# Fitting an antibody Fv to a biotin/lipoyl-binding protein

How do you grip a surface with few large side chains to hold on to? This site on a biotin/lipoyl-binding protein from a Bacillota bacterium consists of strands and loops rich in proline, valine and alanine, with polar and charged residues scattered among them. A binder has to cover the nonpolar parts while compensating any polar group it takes away from water.

All structures here are computed, and every effect on binding is a prediction rather than a measurement.

Target: MTLYKVTIEDRVYEVKVEEIETKGAVKTEAVTKETPKTSATQTETVDGTPVPAPLAGTVLSVKVKVGDKVSAGDVLLSLEALKLENEIVSPVAGTVAQIVSTGESVAANQVIAIIN

Starting Fv: VH: EVQLQESGPSLVKPSQTLSLTCSVTGDSITNGLWSWIRKFPGNKLEYMGYIYYSGETYYHPSLKSRISITRDTSKNQYYLQLNSVTTEDTATYYCARNNLDYWGQGTSVTVSS VL: DIVLTQSPATLSVTPGDSVSLSCRASQSVSDKLHWYQQKSHESPRLLIKYATTLESGIPSRFSGSGSGTDFTLSINSVETEDFGMYFCQQKDDLPPTFGGGTKLEIK

This is the structural model for those sequences.
């Protein structure tokens, strides 16, 4: 059994993929397999601008909560990577629709917040 | 400890490209959001645009046809290019971080006709 | 673009006076209004963020109030180092925009 993600427009979406399925200009996407938090992370998408983790690390603190309004450049959370604290800021003004939790491990380019 | 410093020519001729460098120390441009702002004679400030740590950019709509913001992460520098300048582009140019909590010293650029 | 109108354009005061600077937005910016000070030959310095929150290291004689469209920066007992330009900025919508500034000068 395999569960993969496909990029549509912008970022990764979860789909079933078989590697030998098509020929021609097949768009081979980075596939994200989510196993540990299947029930927590499965839901459809939340519309908005995704905020990707700049590098793999652990969420040290979350400075905002779902429903907070933010502006471009506002700090959303801090991430520990390589023993350094990295403040992660919003790219756009909007409302925090989703955000990861303190203590969570994240991979590089993982969506860690959505601003709509 | 976060410091930003603008550098580049102080005099540019009309129709040429203005190119400025922002050198960052005390923080990495692979994180955060990095802006260019300019101040015209008469104290009018204009937000020009930014480069986000993902590499995504935003440009002020009035500048979109002639502005480019790029970076070199290995030098921890980001750049402003403004094409086809006129005397109306005469201003002091600043780079700034995130929610504009740290600003560079500013560099004065004159476009002489 | 959201237009920010600052008034007055110039305030002439004596050290020790208390003053209020106005910033009015052309539409609501909720609390996404920020205040900067710029002294001669210096870069802008963030004073107040989110209409009312004092930035770390800024003297408590500065305060901000307002929301929506009408905002005020107050300085209790102006000191000689406070003279210069004051700008408001909104970051509720792109492009971020600045007010035209208020010059605080010695009488």
């Amino acid at each position: 059994m395999t569960l993969y993600k496909v990029t549509i427009e912008d970022r990764v979406y979860e789909v079933k993929v078989e590697e030998i399925e098509t020929k021609g200009a097949v768009k081979t996407e980075a596939v994200t397999k989510e196993t540990p938090k299947t029930s927590a992370t499965q839901t459809e998408t939340v519309d908005g601008t995704p905020v990707p983790a700049p590098l793999a690390g652990t969420v040290l603190s979350v400075k905002v909560k779902v429903g907070d309004k933010v502006s471009a450049g506002d700090v959303l959370l801090s991430l520990e990577a390589l023993k350094l604290e990295n403040e992660i800021v919003s790219p756009v003004a909007g409302t925090v629709a989703q955000i990861v939790s303190t203590g969570e491990s994240v991979a590089a380019n993982q969506v860690i917040a959505i601003i709509n | 400890e976060v410091q930003l410093q603008e550098s580049g020519p102080s005099l540019v001729k009309p129709s040429q490209t203005l190119s400025l460098t922002c050198s960052v120390t005390g923080d990495s441009i692979t994180n955060g959001l990095w802006s260019w702002i300019r101040k015209f004679p008469g104290n009018k400030l204009e937000y020009m645009g930014y480069i986000y740590y993902s590499g995504e950019t935003y440009y002020h709509p009035s500048l979109k046809s002639r502005i480019s913001i790029t970076r070199d992460t290995s030098k921890n520098q980001y750049y402003l290019q403004l094409n086809s300048v006129t005397t109306e582009d005469t201003a002091t140019y600043y780079c700034a971080r995130n929610n504009l909590d740290y600003w560079g010293q500013g560099t004065s650029v004159t476009v002489s006709s | 673009d959201i237009v920010l109108t600052q008034s007055p354009a110039t305030l002439s005061v004596t050290p020790g006076d208390s003053v209020s600077l106005s910033c009015r937005a052309s539409q609501s910016v909720s609390d996404k209004l920020h205040w900067y000070q710029q002294k001669s030959h210096e870069s802008p310095r963030l004073l107040i963020k989110y209409a009312t929150t004092l930035e770390s290291g800024i003297p408590s004689r500065f305060s901000g109030s307002g929301s929506g469209t009408d905002f005020t920066l107050s300085i209790n007992s102006v000191e000689t180092e406070d003279f210069g330009m004051y700008f408001c900025q909104q970051k509720d919508d792109l492009p971020p925009t600045f007010g035209g500034g208020t010059k605080l000068e010695i009488k």

Numbering is sequential along each chain and follows no antibody scheme.

At the start, heavy-chain Y50, Y52 and Y53 hydrogen-bond to the target backbone at P91, V89 and P52, respectively. Heavy-chain L33 and N98 add packing, and heavy-chain N31 bonds to target N86. The light chain meets target K69, S71 and D74 through K32, K91 and Y50. Each design is built on the best so far, which I call the baseline.

## 1. Heavy-chain Y50N and light-chain Y50D

The heavy-chain tyrosine bonds to the backbone of target P91, and the light-chain one bonds to and packs against target D74. Relative to the baseline, predicted affinity is sharply lowered. No reliable pose emerges, so there are no new contacts to inspect. Both replacements may be too short, and aspartate could repel D74, but the two effects cannot be separated.

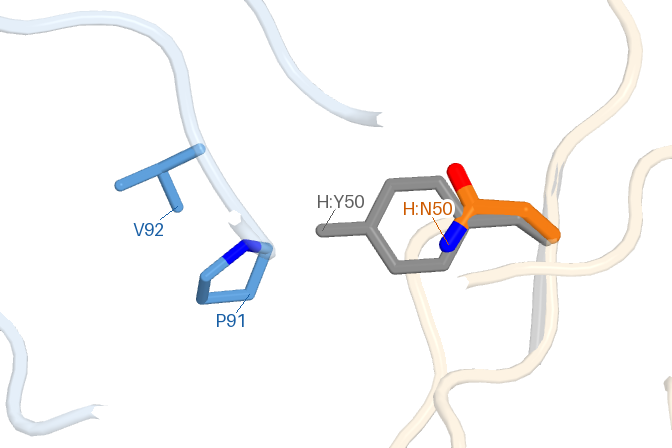
Heavy-chain Y50N overlaid on the earlier pose near target P91 and V92, with the old side chain gray, the new one orange and target residues blue. Dashes in these pictures mark polar contacts in a single prediction; the text follows the consensus of the predictions, so the two can differ.

## 2. Heavy-chain G55F

This CDR-H2 glycine has no stable contact with the target. The G55F variant loses a great deal of predicted affinity, and its placement becomes uncertain. Contacts don't explain this. Glycine may permit a backbone shape that positions the neighboring tyrosines.

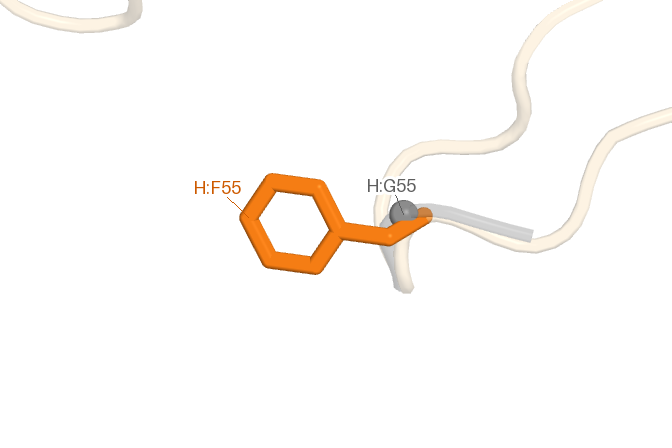
Heavy-chain G55F overlaid on the earlier pose, with no target residue close enough to draw.

## 3. Heavy-chain T57A and N99Q

T57 makes no lasting target contact, while N99 only grazes target G73 and D74. This variant is predicted to be a better binder than the baseline, and both substitutions carry forward. A57 still has no steady partner, but Q99 packs against D74. Its extra methylene may supply useful reach, although A57 could contribute indirectly.

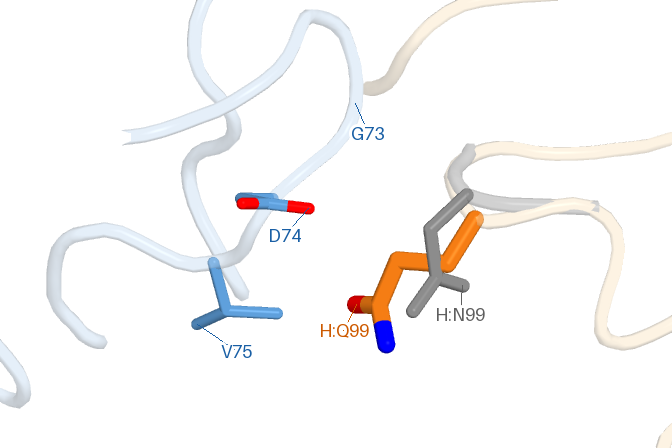
Heavy-chain N99Q beside target G73, D74 and V75.

## 4. Heavy-chain L33F and Y52N

L33 rests against target A72, G73 and P91. Y52 lies along target V89, S90 and P91 and bonds to the V89 backbone. With both substitutions in place, the target is engaged far worse in the model, with no dependable pose. Phenylalanine may crowd its spot, while asparagine probably cannot cover what the tyrosine ring does.

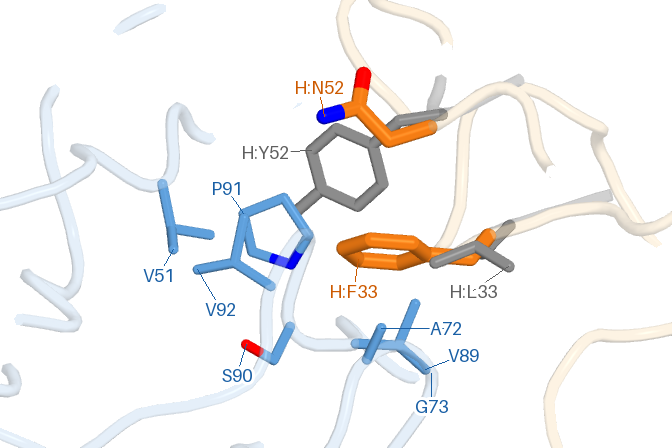
Heavy-chain L33F and Y52N overlaid on the earlier pose near target A72, G73 and V89 through V92.

## 5. Heavy-chain L33Q and Y53L

L33 covers target A72, G73 and P91, while Y53 packs against target P52, P54 and I88 and bonds to the P52 backbone. When these substitutions enter the baseline, predicted binding declines steeply. The pose is unreliable. Glutamine brings an amide to a largely nonpolar patch and leucine has no hydrogen-bonding side chain, so either could be responsible.

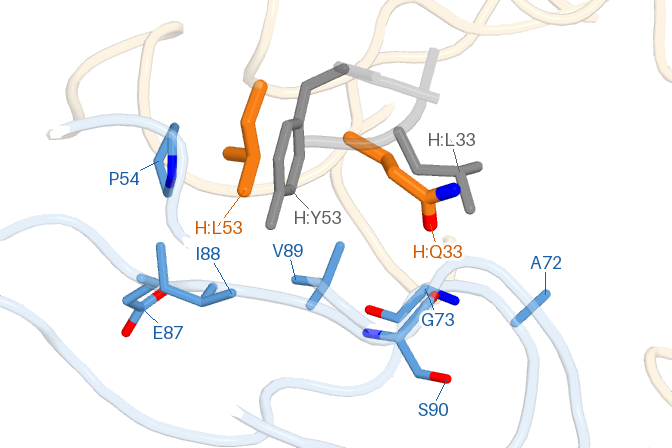
Heavy-chain Y53L and L33Q near target P54, A72, G73, I88 and V89.

## 6. Heavy-chain Y52S and N98D

Consider two residues that touch target V89: Y52, which also covers S90 and P91, and N98. Replacing them lowers computed affinity greatly and leaves the docking unresolved. Serine keeps a hydroxyl but lacks tyrosine's reach, and aspartate may pay a desolvation cost beside valine.

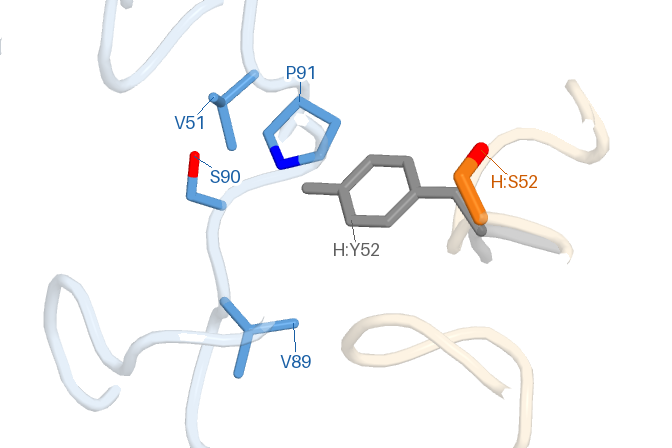
Heavy-chain Y52S overlaid on the earlier pose near target V51, V89, S90 and P91.

## 7. Heavy-chain Y53W

Y53 bonds to the backbone of target P52 and touches P52, P54 and I88. The Y53W variant suffers a large loss of predicted affinity and has no convincing pose. This substitution stands alone, so aromatic character is evidently not enough here. Tyrosine's shape and hydroxyl probably matter, which also fits the leucine design.

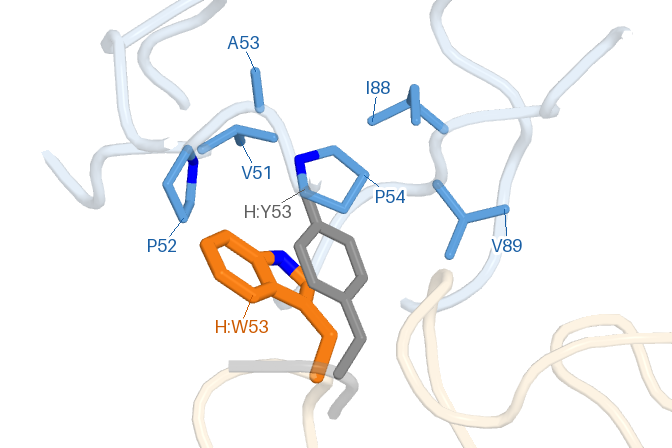
Heavy-chain Y53W overlaid on the earlier pose near target P52, P54 and I88.

## 8. Heavy-chain N31L and light-chain K91S

N31 hydrogen-bonds to target N86. K91 packs against target S71, bonds to it through its own backbone, and now forms a salt bridge with target D74. The variant is expected to be a much worse binder than the baseline, and cannot be placed reliably. Leucine lacks the bonding amide, and serine gives up both length and charge. Either loss could matter.

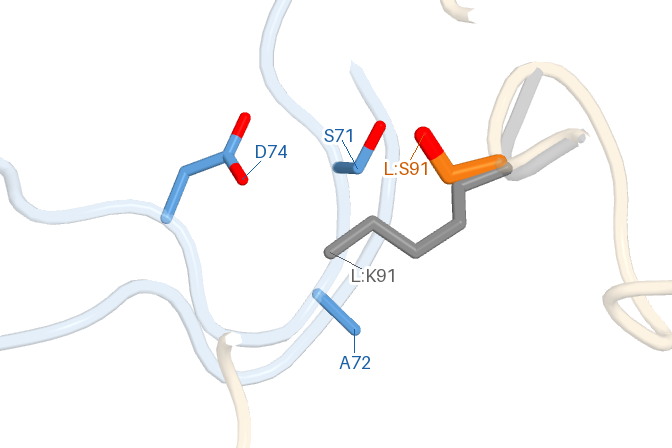
Light-chain K91S overlaid on the earlier pose near target S71, A72 and D74.

## 9. Heavy-chain T30Q and light-chain Y50F

T30 just brushes target P54, while light-chain Y50 packs against and bonds to target D74. With this pair in place, modeled engagement is far worse and no trustworthy pose appears. Phenylalanine removes the hydroxyl that can donate to a carboxylate, making it the natural suspect, but T30Q is not cleared.

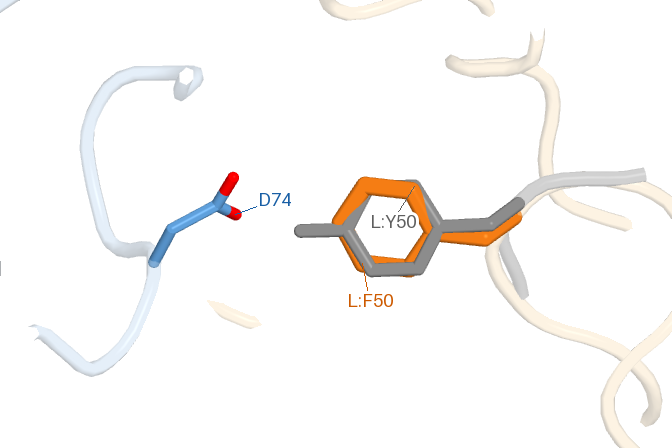
Light-chain Y50F overlaid on the earlier pose beside target D74.

## 10. Heavy-chain Y52W and N98F

Y52 lines target V89 through P91, and N98 sits against V89. When the two larger aromatics are introduced, predicted binding falls heavily, with no settled pose. Crowding is plausible. Taken with the asparagine and serine designs, this suggests that position 52 needs a particular fit, though each of them includes a second substitution.

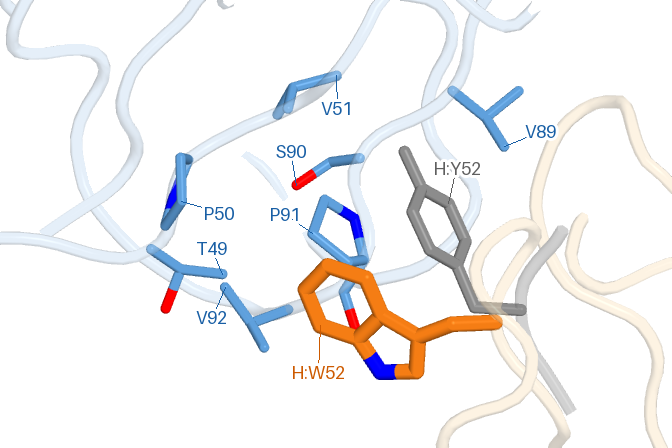
Heavy-chain Y52W overlaid on the earlier pose near target V51 and V89 through V92.

## 11. Heavy-chain L33Y and light-chain K32S

L33 contacts target A72, G73 and P91, and K32 now packs against target K69. Compared with the baseline, computed affinity is much lower and the complex is poorly defined. Tyrosine may be too bulky for leucine's space, or serine too short to reach K69.

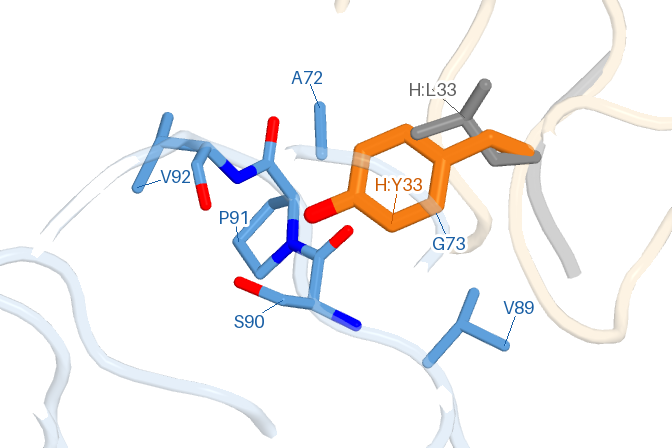
Heavy-chain L33Y overlaid on the earlier pose near target A72, G73 and P91.

## 12. Light-chain Y50W and D92E

Light-chain Y50 is the hydrogen-bond partner of target D74, while D92 has only a glancing contact with target A93. This variant loses predicted affinity by a wide margin and yields no credible pose. Tryptophan can donate a hydrogen bond, but with a different geometry from tyrosine. The longer acid at 92 may also fit poorly.

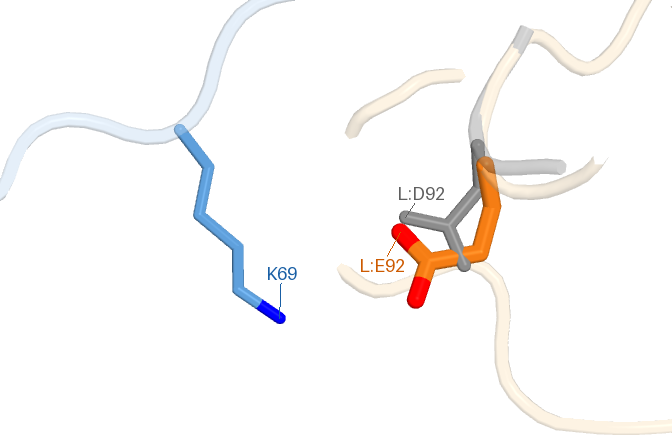
Light-chain D92E overlaid on the earlier pose near target K69.

## 13. Heavy-chain N31D and Y50D

N31 bonds to target N86, and heavy-chain Y50 touches target A72 while bonding to the P91 backbone. The model rates this a far worse binder than the baseline and cannot dock it with confidence. Aspartate is normally unable to donate to a backbone carbonyl, and it is much shorter than tyrosine. The added charge at 31 could contribute too.

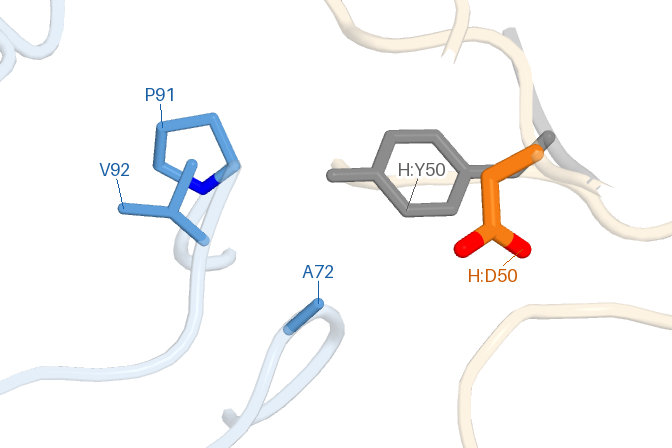
Heavy-chain Y50D overlaid on the earlier pose near target A72, P91 and V92.

## 14. Heavy-chain Q99N and light-chain K91F

Q99 packs against target D74, and K91 contacts target S71 and pairs with D74. With these substitutions, the target is predicted to be engaged much less well, and the pose is uncertain. The starting Fv accommodates N99, so suspicion leans toward replacing a flexible cation with a rigid nonpolar ring, although K91F is not tested alone.

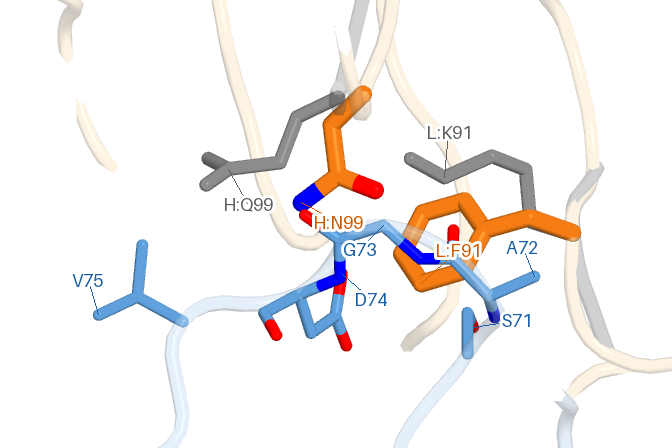
Light-chain K91F and heavy-chain Q99N overlaid on the earlier pose near target S71 through V75.

## 15. Light-chain L94T

L94, in CDR-L3, has no persistent target contact. When L94T is introduced, predicted binding improves, and this becomes the baseline. T94 hydrogen-bonds to the backbone of target A93. Elsewhere, heavy-chain Y58 now packs against target P91 and V92, and heavy-chain Q99 trades its D74 packing for a bond to the target G73 backbone. The smaller, polar side chain probably helps both by adding a bond and by letting the interface settle differently.

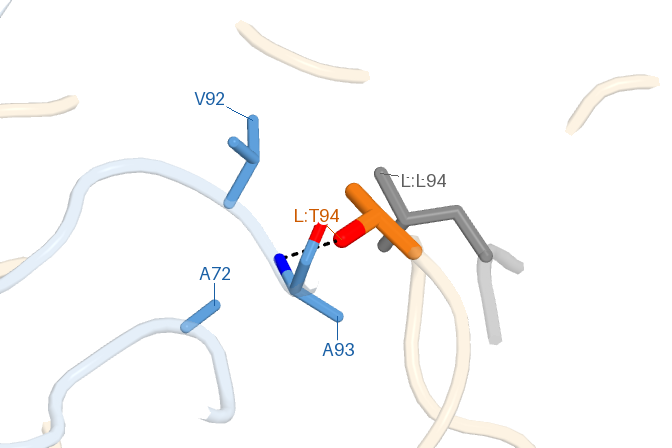
Light-chain L94T near target A72, V92 and A93, with the old binder overlaid on the new pose.

## 16. Heavy-chain L33I and Y50W

Consider L33, now against target A72 and G73, and heavy-chain Y50, which packs on target P91 and bonds to its backbone. Substituting both lowers predicted affinity drastically, leaving no reliable pose. Isoleucine branches closer to the backbone, and tryptophan replaces the hydroxyl with a broader ring. Either could spoil a close fit.

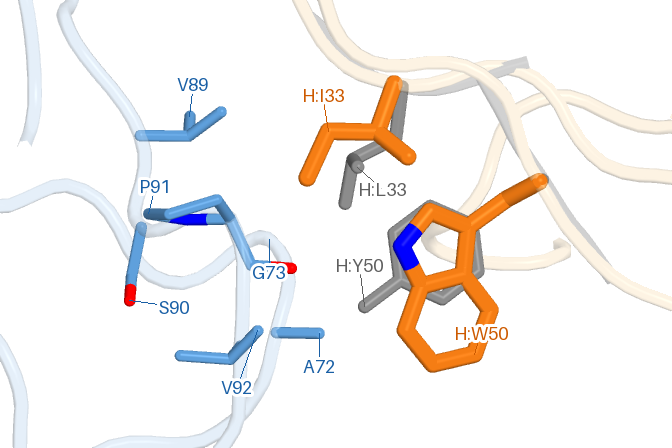
Heavy-chain L33I and Y50W overlaid on the earlier pose near target A72, G73 and P91.

## 17. Heavy-chain Q99W and light-chain K91R

Q99 bonds to the backbone of target G73. K91 packs against target S71 and bonds to it through its own backbone. The variant gains predicted affinity, and both substitutions are kept. W99 only skims G73 and D74, while R91 retains the S71 bond and adds one to the target A72 backbone. Arginine preserves the length and charge missing from serine and phenylalanine and offers more donors. That is a plausible explanation, but the credit belongs to the pair.

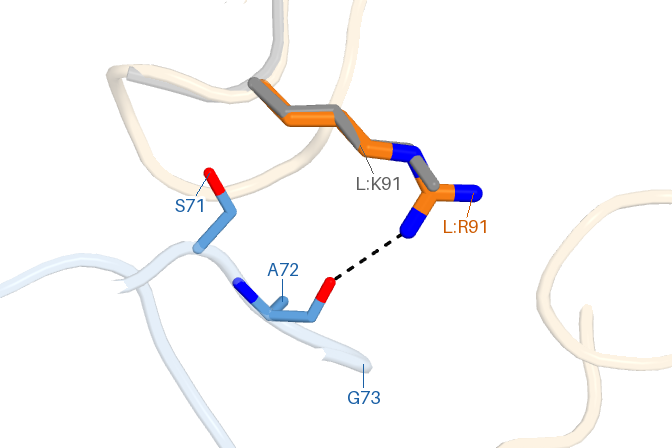
Light-chain K91R beside target S71, A72 and G73.

## What this target wants from a binder

The best design overall is design 17, carrying heavy-chain T57A and N99W with light-chain K91R and L94T. It is predicted to bind far better than the starting Fv, with a confidently modeled interface.

Its sequence: VH: EVQLQESGPSLVKPSQTLSLTCSVTGDSITNGLWSWIRKFPGNKLEYMGYIYYSGEAYYHPSLKSRISITRDTSKNQYYLQLNSVTTEDTATYYCARNWLDYWGQGTSVTVSS VL: DIVLTQSPATLSVTPGDSVSLSCRASQSVSDKLHWYQQKSHESPRLLIKYATTLESGIPSRFSGSGSGTDFTLSINSVETEDFGMYFCQQRDDTPPTFGGGTKLEIK

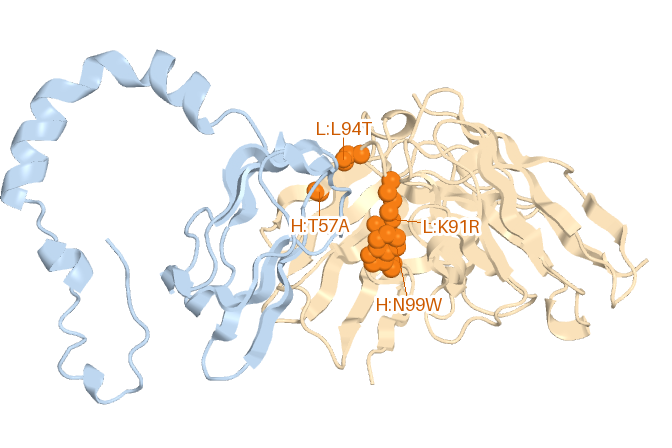
The whole final complex, with the target pale blue, the binder pale orange and side chains that differ from the start as orange spheres.

The predictions favor tyrosines at heavy-chain 50, 52 and 53, bonding to the target backbone at P91, V89 and P52. The rings of Y52, Y53 and Y58 cover the proline-rich surface. Nearby, the heavy chain does best with leucine at 33 against target A72 and G73, asparagine at 98 bonding to the G73 backbone, and glycine at 55.

On the light chain, the models favor tyrosine at 50 for target D74, a long cationic donor at 91 near S71 and A72, and a small polar threonine at 94 for V92 and A93. Light-chain K32 and D92 hold target K69 by its backbone and its charge, respectively.

They argue against shrinking or enlarging the hydrogen-bonding tyrosines, replacing heavy-chain L33, or putting serine or phenylalanine at light-chain 91. Most of those warnings come from paired substitutions, and only heavy-chain G55F and Y53W are shown to be costly alone. The room for predicted improvement lies mainly around the established contacts, where a polar side chain can reach unused target backbone.